Scientist: The target is a DUF1963 domain-containing protein from Bacillota: MTSYHMIFKNGYSGSLNKCGGLPTHLPEVWPQIDGTDLSFLFQLYCDEEKLNIPNTLCIQGYQLFEEGDYNSDIVVIQLPPNAKENIQQIGLSCPISPDYAGGDIEFEIVEETNIFEENEKNGIDVFASKLLGWHSENDFEEGNAFLGWLRDESPFVIGANCHCCLLVNAKGEVVTKFL

The starting minibinder is: SMAFLKALMDEFSEKDMELAARKGASPEAVNALRDVKRRFDAVAAQGSTPELLKQAYDLSEERRQLAKAILRQ

The predicted pose of the binder on its target:
Amino acid sequence: MTSYHMIFKNGYSGSLNKCGGLPTHLPEVWPQIDGTDLSFLFQLYCDEEKLNIPNTLCIQGYQLFEEGDYNSDIVVIQLPPNAKENIQQIGLSCPISPDYAGGDIEFEIVEETNIFEENEKNGIDVFASKLLGWHSENDFEEGNAFLGWLRDESPFVIGANCHCCLLVNAKGEVVTKFL
Amino acid sequence: SMAFLKALMDEFSEKDMELAARKGASPEAVNALRDVKRRFDAVAAQGSTPELLKQAYDLSEERRQLAKAILRQ
């Protein structure tokens, strides 16, 4: 099964797939928790190969960052194809970590098997932040399709969770499940 | 699979202790996290029947709720 493992580069070269900085396109409503604006963490743009979501330009991750710390789980939203460009560079950006200031997200193709233990024996890290590939189907609601997951390691702080699973439901809505 | 859950819980155990330290969690909250890991390990050691897998998933969720309470304190 083809998987696209994320590689977090230092610095930006104009790629749409990135972690840090400000979003390239704006949501209609900036995400909040209890009236407090969240900080932008990452964006992943849809394509036919590795992130194919109906009626969606991209997905974006946001998190509450206050007093030098991450104070929420990652909130993931999806933007419609007609989302407006962030020409004026507005919004709040997550500081990622002392060791990583942000950059492009690149992808490495990894062939995973459909058996967890075989992947381990072959030295394949299925827990890496990735799009597509192997996952435990028993952890998801019926009718949800697996998009990928984010590992709780730099650049991601999943708060109280180890993996942020990215799913799409039968209505075409992106949802998260934390494992 | 039980192997998958065990790999996750082993990783979470370290992350939970880091979270607890960062948030100044009470000794009671830290002990609850250690207790759920101990109970998980006991279940995982018994095998991987559907009943044991359900217990393991429930303990994994209990751990997540304990850690989430520390995050939000």

Colleague: All structures and binding changes here are computational predictions, not observations.

Scientist: Consider F to N at position 4, in the binder's first helix. Does it raise, lower or preserve binding?

Colleague: It lowers predicted binding sharply. F4 nestles among target F116, F127, W134, S136, W149 and L179, and the variant has no reliable pose. In this sequence context, a small amide apparently cannot replace the ring.

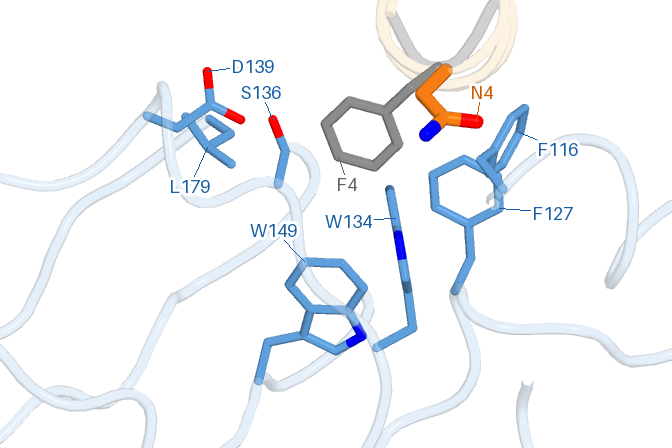
F4N overlaid on the earlier pose near target F116, F127 and W134, with the old side chain gray, the new orange and target residues blue. The close-ups each come from a single predicted structure, whose polar contacts are dashed; a bond that most other predictions lack is treated as absent in the text.

Scientist: Imagine A to I at position 3 with A to R at position 7. How would affinity compare with the reference, our best design so far?

Colleague: Much lower, by prediction. A3 lies against target F116 and E117, and A7 against F127. No convincing pose remains, perhaps because one or both larger side chains crowd that surface.

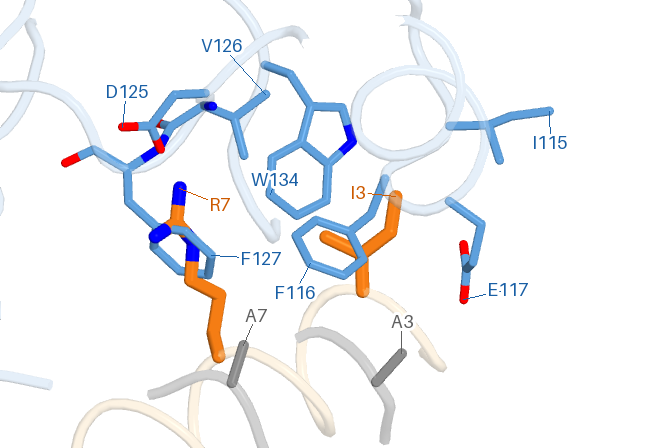
A3I and A7R overlaid on the earlier pose near target F116, E117 and F127.

Scientist: Is the binder improved by K to R at position 15, also in helix 1?

Colleague: It appears not; predicted binding is about the same. Lysine only grazes target D152, whereas arginine forms a salt bridge with it and hydrogen-bonds to D152 and N161. The extra contacts bring no clear gain, so K15 stays.

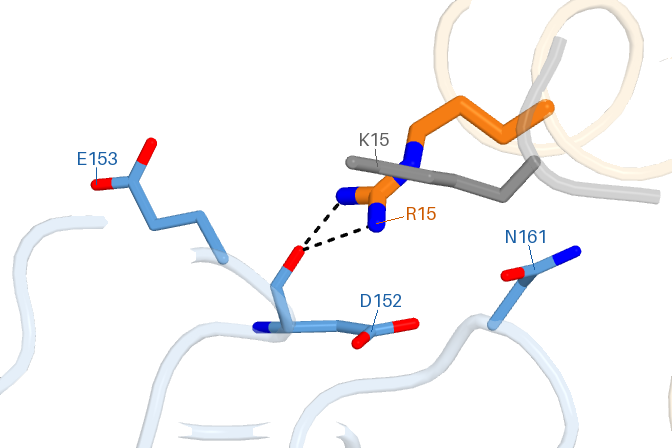
K15R with target D152, E153 and N161.

Scientist: Would L to V at position 8 with R to H at position 22 make a stronger or weaker candidate?

Colleague: Weaker, the model suggests. L8 touches target F127, R22 forms a salt bridge with target D69, and the variant's placement is uncertain. Valine's shorter reach or histidine's weaker charge could be responsible.

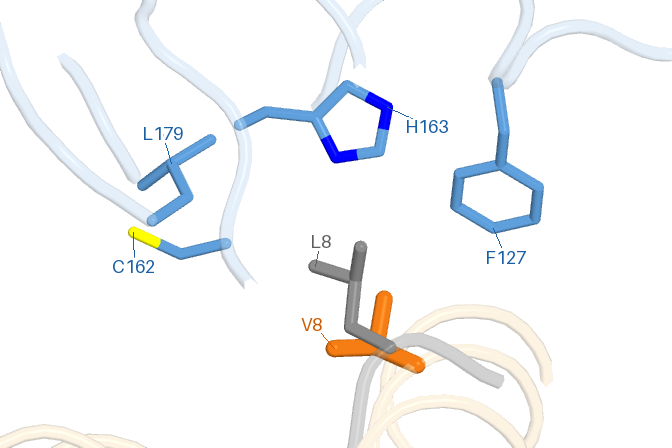
L8V with target F127, H163 and L179.

Scientist: Consider A to H at position 3 with R to I at position 63. What happens to binding?

Colleague: It is predicted to fall steeply, with no dependable pose. Histidine adds bulk beside target F116 and E117. In helix 3, isoleucine cannot reproduce R63's hydrogen bond to the target's A160 backbone. Either could matter.

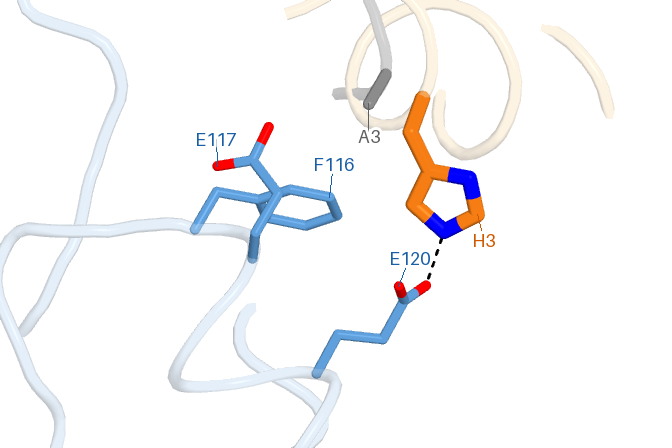
A3H with target F116, E117 and E120.

Scientist: Imagine E to R at position 11 with F to A at position 12. How would affinity compare?

Colleague: Roughly unchanged in the prediction, so the reference stands. E11's salt bridge with target R151 becomes a pairing of like charges, though arginine gains contact with target F127. F12 rests against target N161 and C162, while alanine just brushes N161. Neither original residue seems indispensable.

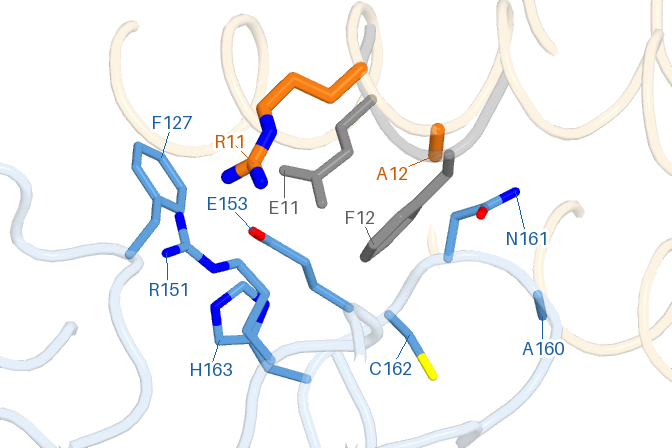
E11R and F12A with target F127, R151, N161 and C162.

Scientist: Is the binder improved by F to Q at position 12?

Colleague: It appears so; predicted binding rises. Where the ring leans on target N161 and C162, glutamine hydrogen-bonds to the backbone of N161 and L179. An amide probably suits these polar groups better. The reference now carries Q12.

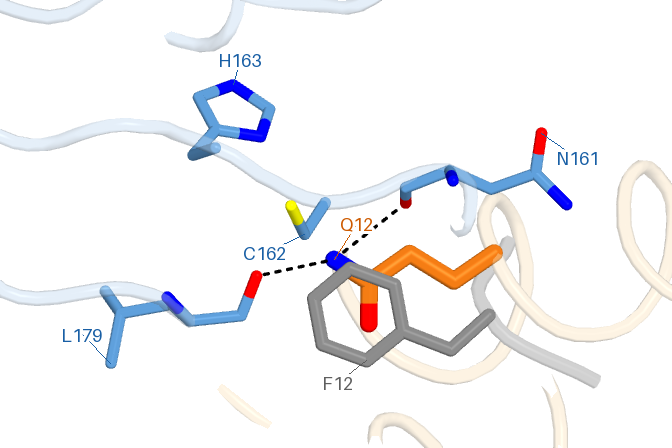
F12Q with target N161, C162 and L179.

Scientist: Would A to F at position 7 with L to N at position 71 be stronger or weaker?

Colleague: Weaker, as modelled. F7 keeps target F116 but trades F127 for E120. In helix 3, L71 sits against target G159, while asparagine only skims G159 and Y70. Binder A3 also loses its contacts and E11 its salt bridge. The mutations' effects cannot be separated.

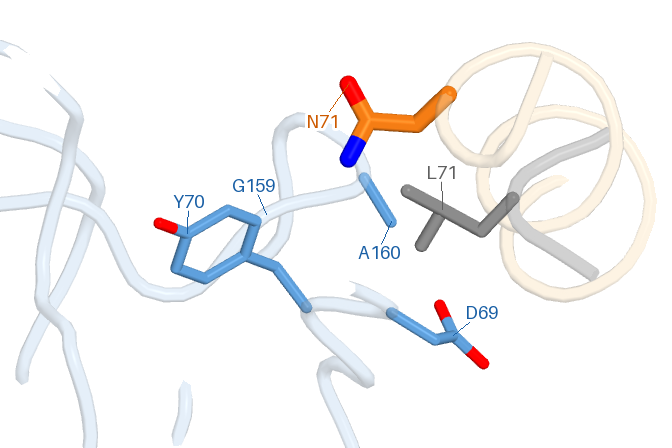
L71N with target Y70, G159 and A160.

Scientist: Consider F to N at position 4 again, now with G to K at position 24. What happens to binding?

Colleague: Predicted binding rises, and both mutations join the reference. N4 gives up phenylalanine's broad packing but hydrogen-bonds to target W134 and the H135 backbone. Binder A7 gains target W134, L8 gains S136 and E11 gains F127, while A3 loses its contacts and A7 leaves F127. Loop position 24 has no steady target contact before or after. The contrast with N4 alone may reflect Q12, K24 or both.

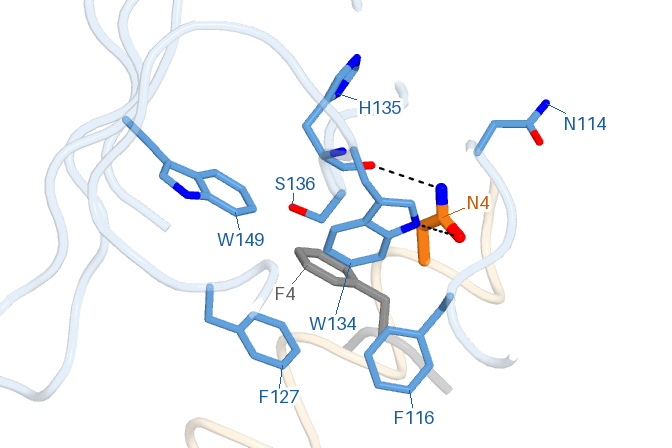
F4N with target F116, W134, H135 and S136.

Scientist: Imagine L to H at position 53 with R to W at position 63, both in helix 3. How would affinity compare?

Colleague: Far lower, by prediction, without a trustworthy pose. L53 contacts target N138, and R63 bonds to the target's A160 backbone. A rigid ring may not replace arginine's flexible reach, but histidine could also be at fault.

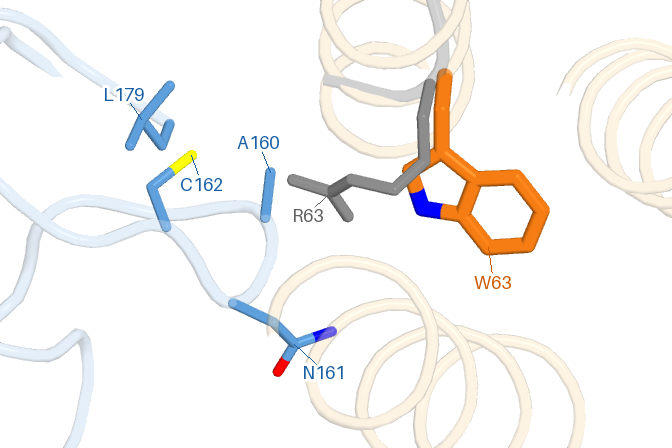
R63W overlaid on the earlier pose near target A160, N161 and C162.

Scientist: Is the binder improved by L to M at position 5 with L to V at position 71?

Colleague: It appears not; predicted binding worsens. Methionine settles against target N138, which L5 hardly reaches. However, valine loses leucine's contact with target G159 and only grazes A160, and binder Y57 leaves target L179. Those losses may outweigh the gain.

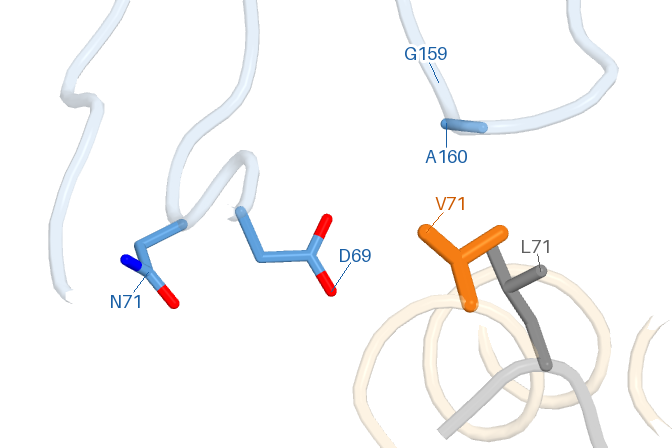
L71V with target G159 and A160.

Scientist: Would A to E at position 42 with L to E at position 71 be stronger or weaker?

Colleague: Stronger, the model suggests, and both are carried forward. E71 keeps contact with target G159 and adds a hydrogen bond to the A160 backbone, despite nearby negative D152. Binder Y57 loses target N138. Position 42, in helix 2, has no steady target contact either way. The new bond is a plausible cause, though E42 may help indirectly.

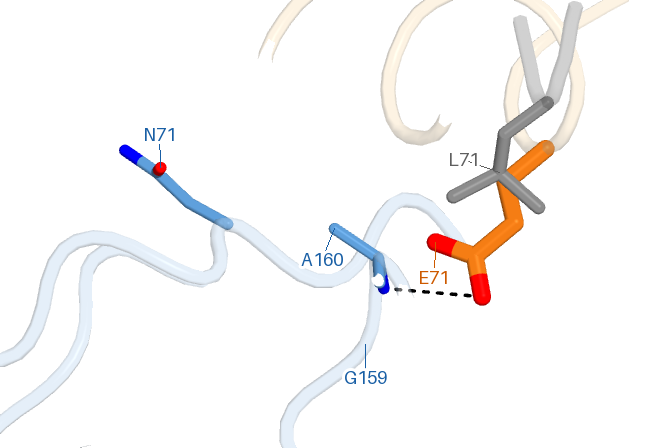
L71E with target N71, G159 and A160.

Scientist: Consider E to Q at position 71 with R to V at position 72. What happens to binding?

Colleague: A large drop is predicted. Glutamine loses the backbone bond and scarcely meets target G159 and A160. Valine still touches target D69 but lacks R72's salt bridge, and binder Y57 loses its hydrogen bond to target E137. Several polar links go together, so the cause is unresolved.

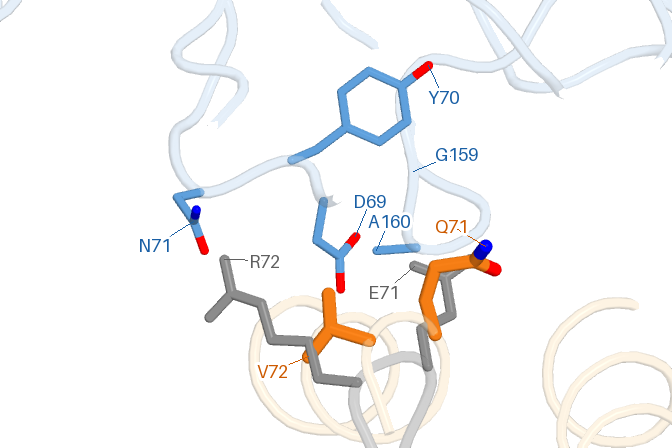
E71Q and R72V with target D69, G159 and A160.

Scientist: Imagine only K to E at position 15. How would affinity compare?

Colleague: Much lower in the prediction. K15 contacts target N161, including through a backbone hydrogen bond, despite lying near positive R151. Glutamate makes no steady contact and the pose shifts, parting binder D16 from target N161 and Y57 from K177. Repulsion from target D152 could explain why arginine is tolerated and glutamate is not.

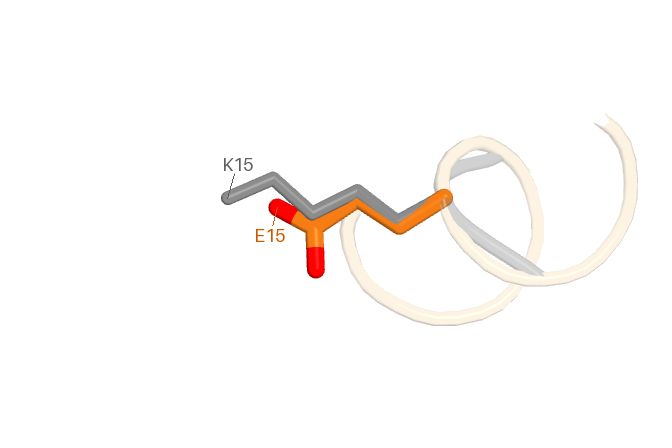
K15E with the old binder overlaid on the new pose, and no target residue close enough to draw.

Scientist: Is the binder improved by R to H at position 64 with E to I at position 71?

Colleague: It appears not; predicted binding worsens greatly. Histidine stays against target C162 and F178 but loses the salt bridge with D73. Isoleucine touches target G159 and A160 without hydrogen bonding. Binder Q12 also loses its bond to target N161, and Y57 its contact with K177. Packing alone seems a poor substitute.

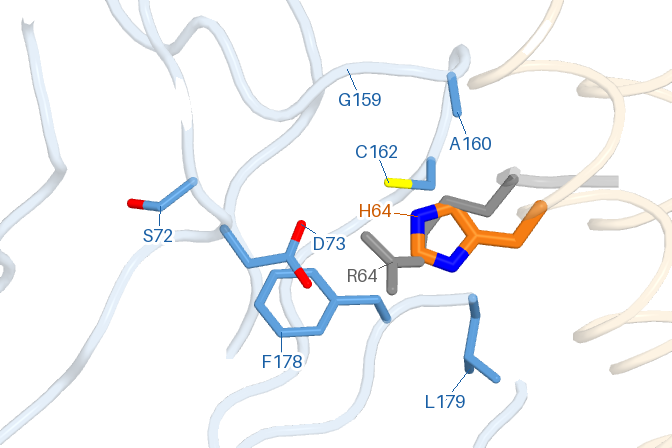
R64H with target D73, C162 and F178.

Scientist: Would E to R at position 71 be stronger or weaker?

Colleague: Much weaker, as modelled. Arginine keeps target G159 and gains a salt bridge with D152, but loses the bond to the A160 backbone. That bond may matter more here than matching charges.

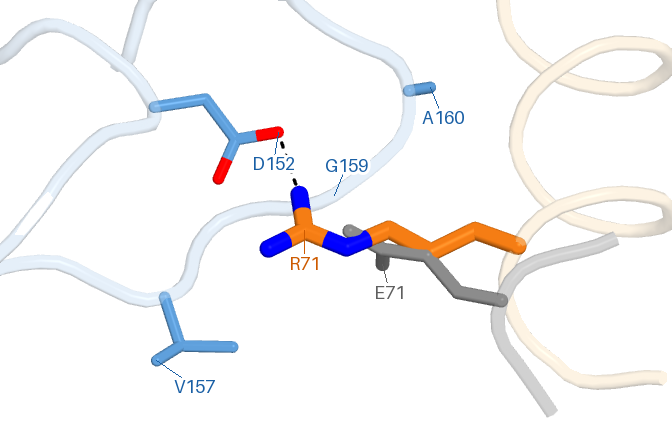
E71R with target D152, G159 and A160.

Scientist: Which design is best overall?

Colleague: The one carrying N4, Q12, K24, E42 and E71, which has a confidently modelled interface and is predicted to bind far better than the start: SMANLKALMDEQSEKDMELAARKKASPEAVNALRDVKRRFDEVAAQGSTPELLKQAYDLSEERRQLAKAIERQ

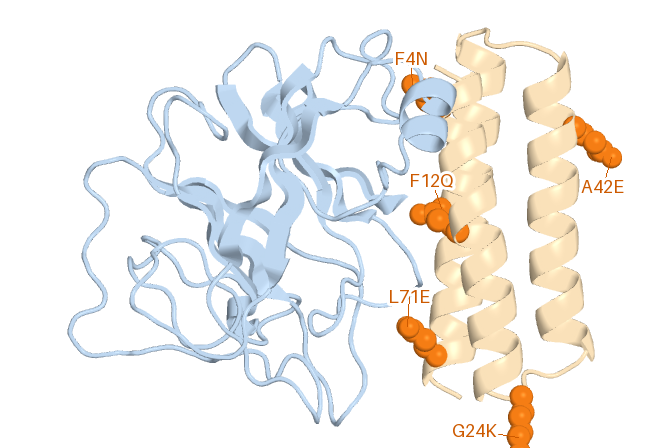
The final complex, with the target pale blue, the binder pale orange and side chains that differ from the start as orange spheres.

Scientist: What does this target want from a binder?

Colleague: The predictions favor hydrogen bonds to its backbone: binder Q12 to target N161 and L179, R63 and E71 to A160, and N4 to H135, although N4 is favorable only alongside Q12 and K24. In helix 1, they support small alanines at 3 and 7, leucine at 8 against target F127 and L179, and lysine or arginine at 15. In helix 3, L53 and Y57 meet target N138 and E137, while positive R64 and K68 pair with target D73, and R72 with D69.

They disfavor glutamate at 15 and arginine at 71. Bulk at 3 or 7, shorter side chains at 8 or 71, and replacing arginine at 63, 64 or 72 also look risky, though that evidence comes only from paired mutations.